The target is D-dopachrome decarboxylase from Neoheterodontei.

Target sequence: MPLCFIYTNLKSECFGEDFEENFISCLADTLSKPKDRITVILNAGSRMTYAGEKQDGVLCQIHSIGVFDQERNPDYFHKLCSWLSAETKLEPSRITLQFIDLPAHMVKKGL

Starting nanobody, numbered sequentially along its chain: EVQLVESGGGLVQAGGSLRLSCVASGITIKGKLMAWYRQPPGNERDWVATIYRDKTVYADSVKGRFTVSRDNAKNTLYLQMNSLEPEDTATYYCWDYKNDIWGQGTLVTVSS

Co-folded model of the target and the binder:
Amino acid sequence: MPLCFIYTNLKSECFGEDFEENFISCLADTLSKPKDRITVILNAGSRMTYAGEKQDGVLCQIHSIGVFDQERNPDYFHKLCSWLSAETKLEPSRITLQFIDLPAHMVKKGL
Amino acid sequence: EVQLVESGGGLVQAGGSLRLSCVASGITIKGKLMAWYRQPPGNERDWVATIYRDKTVYADSVKGRFTVSRDNAKNTLYLQMNSLEPEDTATYYCWDYKNDIWGQGTLVTVSS
């Protein structure tokens, strides 16, 4: 069950109404996961610094089971960063991706 | 089979202009996320510009001098490079996000 948190000081108006749905499609394709198992949370307008300065940036944390490893991660970083850069109009260097691998027993959808 | 073929590179004096082309086959590029990268001699590949639907974004080093565009009828991506500097010397590659496919590149050499 992939869970994605986006934190940014970009204002909500910089994101289209369909941003979360479009990013779910991007994640499903990139991670080879079903769209109905993906949750995206956008925290726009956050008071934050980026890379130690008051400048525009995006932090994207992705939690998932069994998709992240040293061999696959570089392609994930490139594709997801490129997509987010295009959507936000920020250079790729203003986008930080963090991957968190989860053991299956550490996450459960309610019954 | 998806293929990207770059062309239009060459030798140009500083201050000059070139237009690079990337002809796509096996995919339709309309609205798709496409990008230009460049690899200076002896260095890693650097991002230059991205186009996605109606959005464009540029590296700071080329902003105001380079323009990415596409001609959907010709299925071709363009990079217009103006006010070229010797630091722009590199092999230029186009990249297709969806299929993760690169062209073979076109060399641009900018002389003083």
């Amino acid at each position: 069950m992939p869970l994605c948190f986006i934190y940014t000081n970009l204002k909500s108006e910089c994101f289209g109404e369909d941003f979360e749905e479009n990013f779910i499609s991007c994640l499903a394709d990139t991670l080879s996961k079903p769209k109905d198992r993906i949750t995206v949370i956008l925290n726009a307008g956050s008071r934050m610094t980026y890379a130690g300065e008051k400048q525009d940036g995006v932090l994207c944390q992705i939690h998932s089971i069994g998709v992240f490893d040293q061999e696959r991660n570089p392609d994930y970083f490139h594709k997801l960063c490129s997509w987010l850069s295009a959507e936000t109009k920020l250079e790729p260097s203003r986008i930080t991706l963090q991957f968190i691998d989860l053991p299956a027993h550490m996450v459960k959808k309610g019954l | 089979e998806v293929q990207l073929v770059e062309s239009g590179g060459g030798l140009v004096q500083a201050g000059g202009s070139l237009r690079l082309s990337c002809v796509a086959s096996g995919i339709t590029i309309k609205g798709k996320l496409m990008a230009w990268y460049r690899q200076p001699p002896g260095n890693e590949r650097d991002w230059v510009a991205t186009i996605y639907r109606d959005k464009t974004v540029y590296a700071d080093s080329v902003k105001g001098r380079f323009t990415v565009s596409r001609d959907n009828a010709k299925n071709t991506l363009y990079l217009q490079m103006n006010s070229l500097e010797p630091e722009d010397t590199a092999t230029y590659y186009c990249w297709d996000y969806k299929n993760d496919i690169w062209g073979q590149g076109t060399l641009v050499t900018v002389s003083s």

Every structure and outcome here is a computed prediction, and nothing has been measured.

## Mutant 1: D100S

The substitution D100S, in the binder's CDR3, comes out far behind the starting design, which remains the baseline. Asp100 lies near the target's Asp75, so a neutral serine might be expected to relieve repulsion. Instead, the mutant has no reliably modelled position on the target, a result the original contact does not explain.

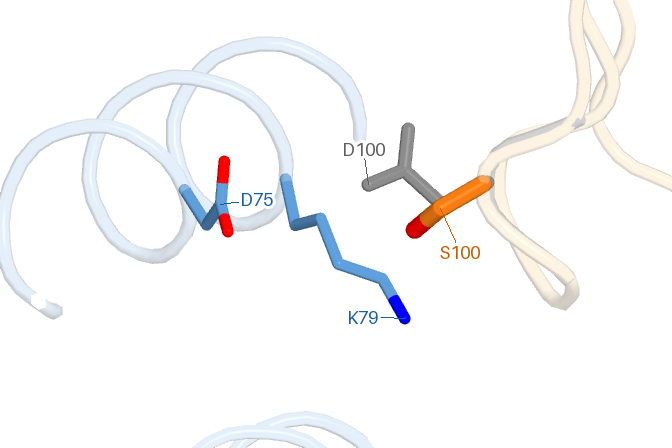
D100S overlaid on the baseline pose near Asp75 and Lys79, with the old side chain gray, the new one orange and target residues blue. Only one of the repeated predictions is pictured each time, with dashes for its possible hydrogen bonds; the text counts only contacts that most of the models share.

## Mutant 2: Y52H, R53D, K98H

Combining Y52H and R53D in CDR2 with K98H in CDR3 puts the design far behind in the prediction. His52 hydrogen-bonds to the target's Glu87 but gives up the tyrosine's packing against Trp83, Ala86 and Glu87. Salt bridges from Arg53 to the target's Glu87 and from Lys98 to its Asp29 also disappear. Any of these losses could contribute.

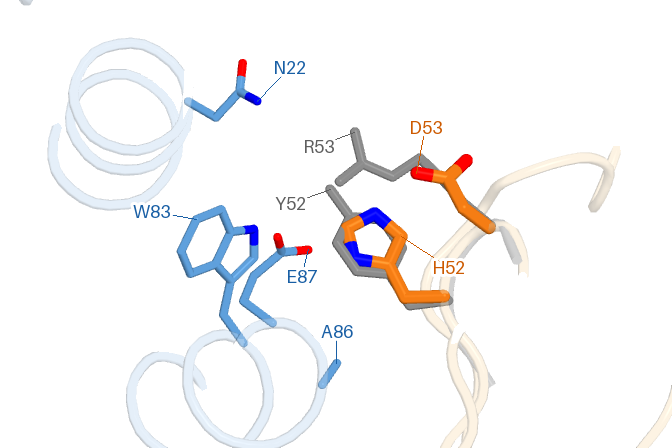
Y52H and R53D with target residues Asn22, Trp83, Ala86 and Glu87.

## Mutant 3: Y97T

With Y97T, in CDR3, the design falls far behind. Tyr97 rests against the target's Lys79 and Trp83, whereas the threonine mutant finds no dependable placement. A short, branched side chain probably cannot cover the same helical surface.

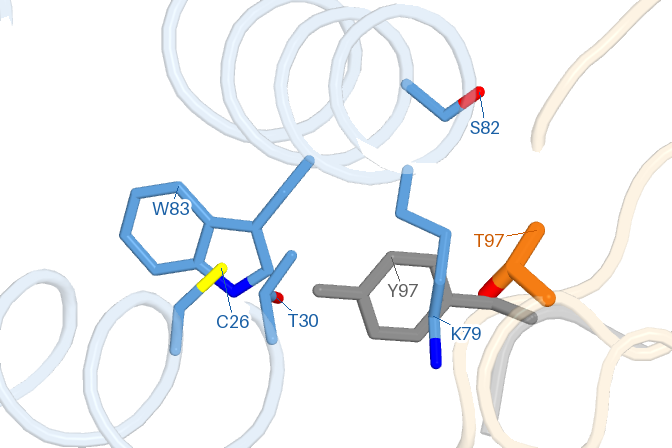
Y97T overlaid on the baseline pose near the target's Cys26, Lys79 and Trp83.

## Mutant 4: Y97S

Y97S also comes out far behind, again without a well-defined complex. Serine, like threonine, offers a hydroxyl but no ring, which suggests that tyrosine's value lies in its broad contact with the target's Lys79 and Trp83.

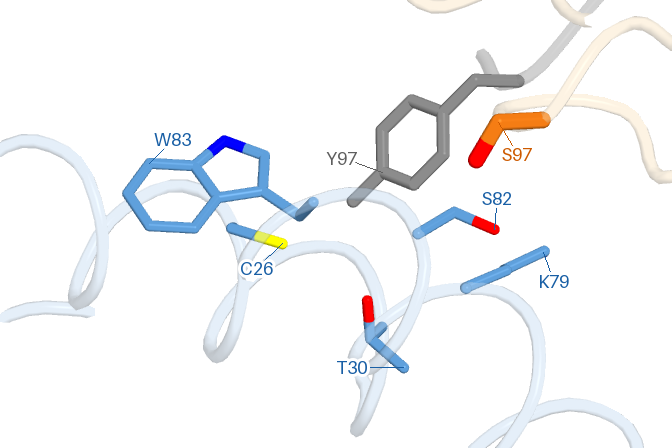
Y97S with target residues Cys26, Lys79 and Trp83.

## Mutant 5: Y97W

Y97W comes out ahead in the prediction and becomes the baseline. Tryptophan keeps the packing against the target's Lys79 and Trp83, reaches Cys26 on another helix, and adds hydrogen bonding with Lys79 that involves the main chain. The larger ring probably fills this site better. The gain comes even though the binder's Tyr52 no longer packs against the target's Glu87 and Arg53 loses its salt bridge there.

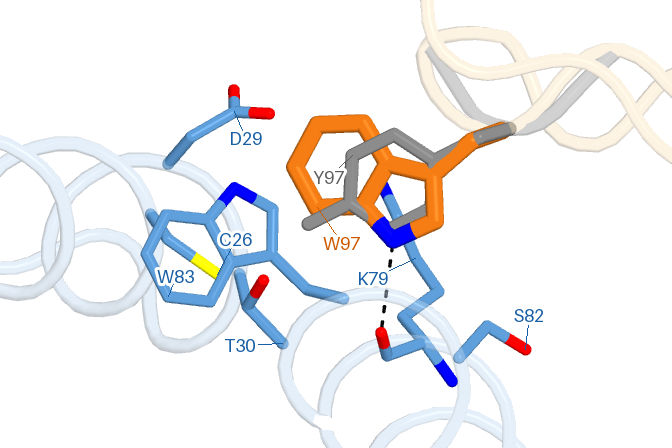
Y97W with target residues Cys26, Asp29, Lys79 and Trp83.

## Mutant 6: D100S

Made alongside Trp97, D100S comes out ahead and is carried forward. A hydrogen bond from Ser100 replaces the like-charge encounter with the target's Asp75, and the binder's Trp95 gains packing against the target's Lys79. The same substitution fared very badly with Tyr97. Perhaps tryptophan anchors the loop well enough for the local improvement to count.

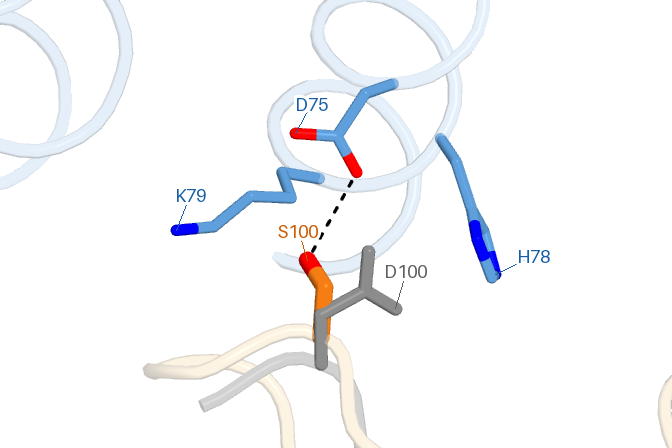
D100S with target residues Asp75, His78 and Lys79.

## Mutant 7: Y58T

The CDR2 substitution Y58T finishes level with the baseline and is not kept. Tyrosine and threonine both merely graze the target's Glu91, so this ring apparently contributes little.

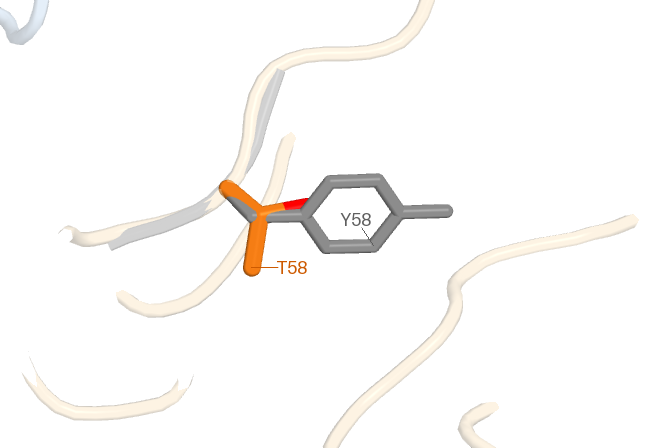
Y58T, with no target residue close enough to be drawn.

## Mutant 8: R53K, K55D, Y58T

Together, R53K, K55D and Y58T leave the prediction about even, and the baseline stays. Lys55 makes a salt bridge with the target's Glu87 and a hydrogen bond to its backbone. Asp55 instead lies against the target's Lys89 and pairs with its charge, while positions 53 and 58 lose only marginal contacts. With an acid and a base both within reach, position 55 seems able to carry either charge.

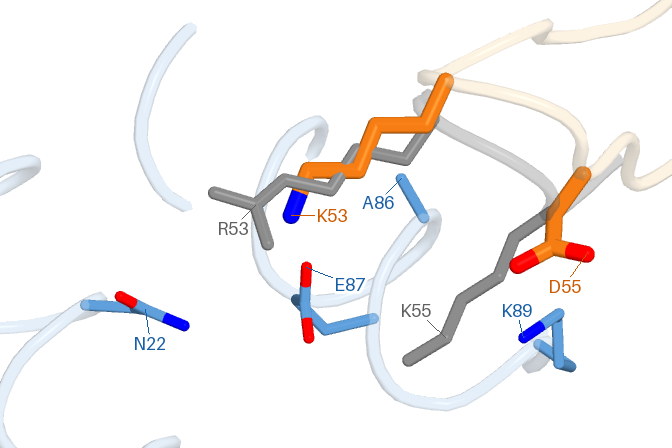
K55D and R53K with target residues Asn22, Glu87 and Lys89.

## Mutant 9: Y52D

Y52D drops the design far behind. In the baseline, Tyr52 hydrogen-bonds to the target's Trp83 and packs against it and Ala86. Aspartate surrenders these contacts and brings a negative charge close to the target's Glu87, so lost packing and new repulsion probably act together.

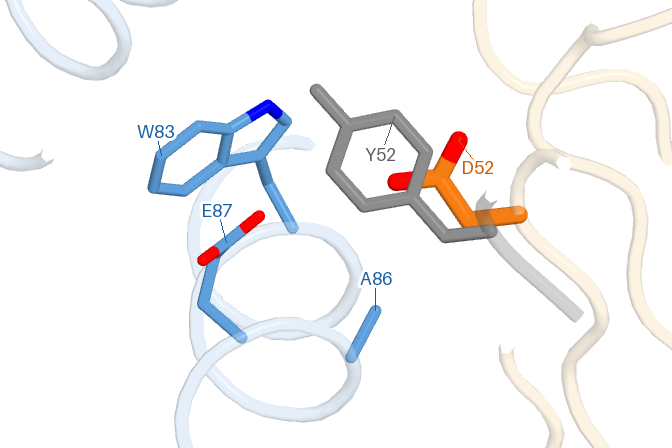
Y52D with target residues Trp83, Ala86 and Glu87.

## Mutant 10: K32L, W97T, S100D

The mutant carrying K32L, W97T and S100D lands far behind, with no trustworthy model of the complex. Lys32, in CDR1, has no lasting contact to lose. The other substitutions remove the ring that covers the target's Cys26, Lys79 and Trp83 and restore the acid that lay near Asp75. Earlier mutants make both likely causes, though their shares are unknown.

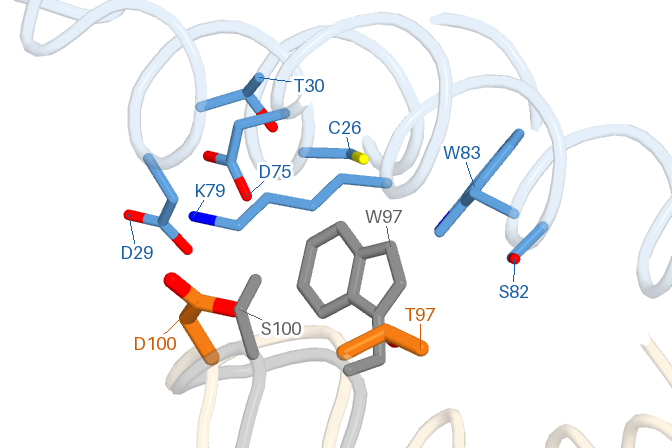
W97T and S100D with target residues Cys26, Asp75, Lys79 and Trp83.

## Mutant 11: K55H, W97M, S100D

K55H, W97M and S100D together come out far behind, and the binder's placement is again uncertain. They replace the baseline's partners for the target's Glu87, Trp83 and Asp75, respectively. Flexible methionine may be a poor stand-in for a flat ring, but this combination cannot show that.

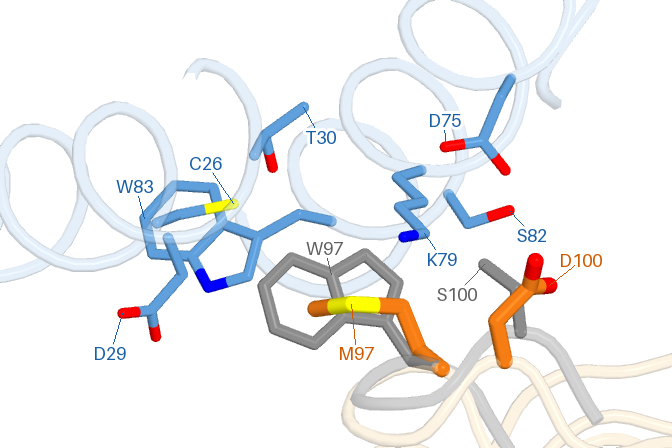
W97M and S100D with target residues Cys26, Asp75, Lys79 and Trp83.

## Mutant 12: W97Q

The prediction places W97Q behind the baseline. Glutamine still touches the target's Lys79 and hydrogen-bonds to its backbone, but it loses Cys26 and Trp83, and the binder's Lys98 stops packing against the target's Asp29. The hydrogen bond alone seems unable to make up for tryptophan's nonpolar surface.

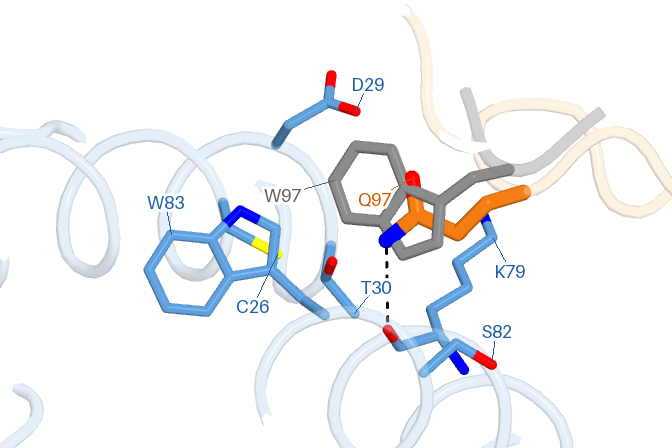
W97Q with target residues Cys26, Asp29, Lys79 and Trp83.

## Mutant 13: W95Y

W95Y, in CDR3, leaves the design far behind. Trp95 lies across the target's His78, Lys79 and Ser82, while the tyrosine mutant cannot be placed with confidence. Being aromatic is apparently not enough here, and the size or shape of tryptophan's fused rings may matter.

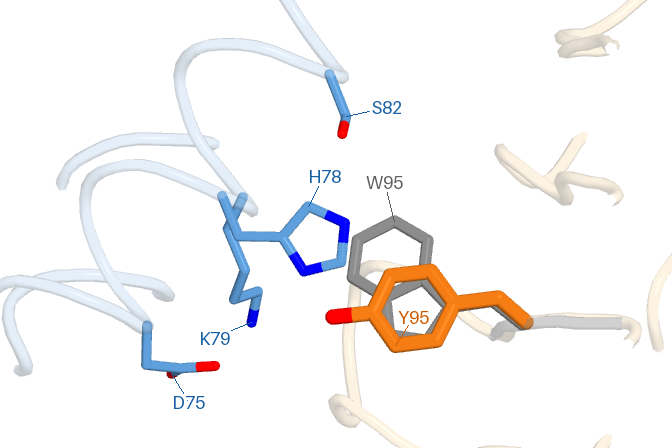
W95Y overlaid on the baseline pose near the target's His78, Lys79 and Ser82.

## Mutant 14: S100N

S100N roughly ties with the baseline, so serine stays. Asparagine only brushes the target's Asp75, while the binder's Arg53 regains its salt bridge with the target's Glu87. That may offset the lost hydrogen bond, or, with Trp97 present, the main benefit at position 100 may simply be the absence of negative charge.

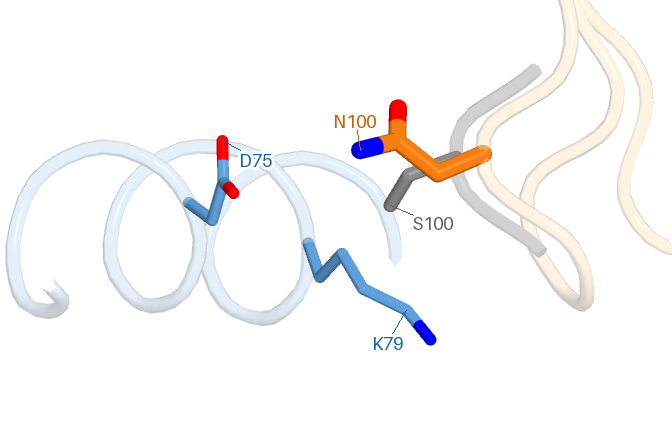
S100N with target residues Asp75 and Lys79.

## Mutant 15: L33F, Y58D, K98R

With L33F, Y58D and K98R, the design comes out far behind and has no settled orientation on the target. In the baseline, Leu33 of CDR1 packs against the target's Trp83, Tyr58 skims Glu91, and Lys98 pairs with Asp29 while its backbone hydrogen-bonds to Lys79. Crowding at 33, repulsion at 58 and altered geometry at 98 are all possible, and none is isolated.

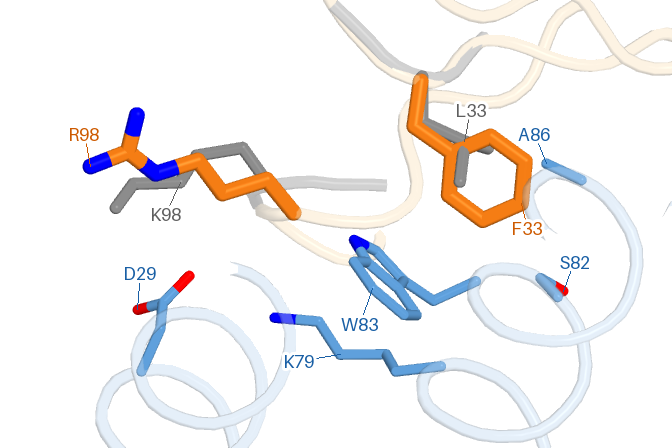
L33F and K98R overlaid on the baseline pose near the target's Asp29, Lys79 and Trp83.

## Mutant 16: L33R, R53N, K98R

The combination of L33R, R53N and K98R falls far behind as well, yielding no convincing complex. Arg53 has only a glancing contact with the target's Asn22 to lose, whereas L33R replaces a nonpolar partner of the target's Trp83 with a long, charged one. This mutant and the previous one both replace Leu33 and introduce Arg98, so either position could be responsible.

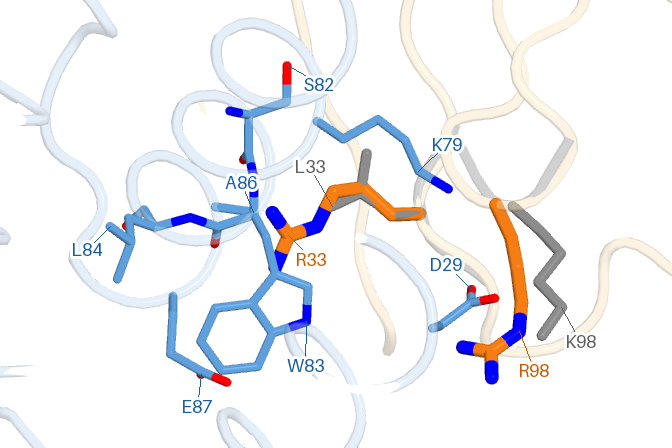
L33R and K98R overlaid on the baseline pose near the target's Asp29, Trp83 and Ala86.

## Mutant 17: R53K

On its own, R53K makes no clear difference and is set aside. Lysine keeps both the positive charge and the faint contact with the target's Asn22. The binder's Lys55 loses its hydrogen bond to the backbone of the target's Glu87, at no evident cost.

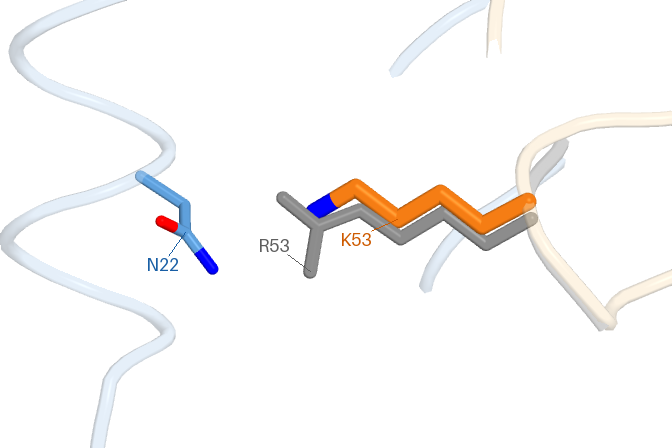
R53K with target residue Asn22.

## Mutant 18: K32E, K55D, Y58T

K32E, K55D and Y58T together come out ahead in the prediction, and all are kept. Asp55 again trades the target's Glu87 for packing and a salt bridge with Lys89. Thr58 scarcely meets the target, and Glu32 makes no persistent contact. Mutant 8, which only tied, shares Asp55 and Thr58 but has lysines at 32 and 53. The contacts do not explain the difference, and no single substitution can take the credit.

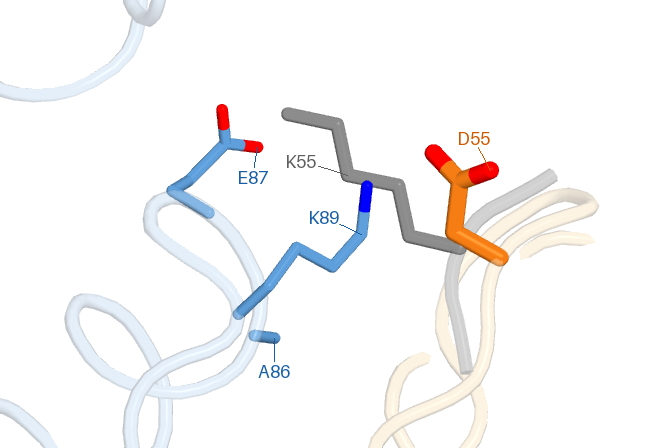
K55D with target residues Ala86, Glu87 and Lys89.

## What the predictions favor

Mutant 18 is the best design overall. It carries K32E, K55D, Y58T, Y97W and D100S, comes out far ahead of the starting design, and has a confidently predicted interface.

Final sequence: EVQLVESGGGLVQAGGSLRLSCVASGITIKGELMAWYRQPPGNERDWVATIYRDDTVTADSVKGRFTVSRDNAKNTLYLQMNSLEPEDTATYYCWDWKNSIWGQGTLVTVSS

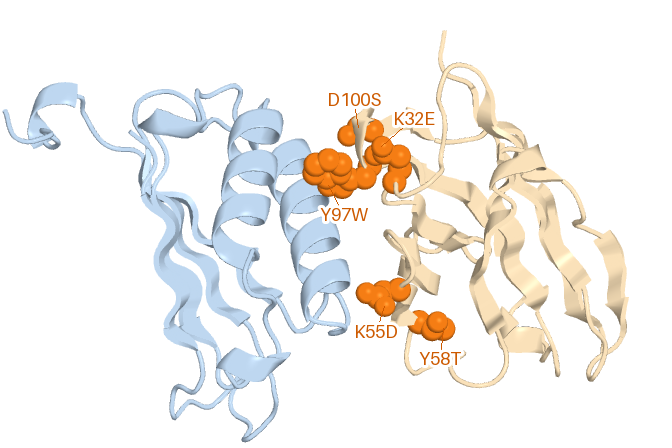
The final complex, with the target pale blue, the binder pale orange and the side chains that differ from the start as orange spheres.

The predictions favor large aromatic side chains along the target helix that runs from His78 to Ala86. The binder's Trp97 spans Lys79, Trp83 and the neighboring Cys26, its Trp95 covers His78, Lys79 and Ser82, and its Tyr52 meets Trp83 and Ala86. Leu33 and Lys98 are best retained, though neither is tested alone. In the framework, Tyr37 and Trp102 contact the target's His78, and Trp47 rests on its Glu91 and Pro92, but these positions are never varied.

Around this core, the predictions favor a neutral, polar residue at binder position 100, facing the target's Asp75, provided Trp97 is present. Position 55 accepts lysine paired with the target's Glu87 or aspartate paired with its Lys89. Position 53 tolerates lysine, and 58 tolerates threonine. The changes to avoid are smaller side chains at 95 or 97, an acid at 52 and, once Trp97 is in place, a return to aspartate at 100.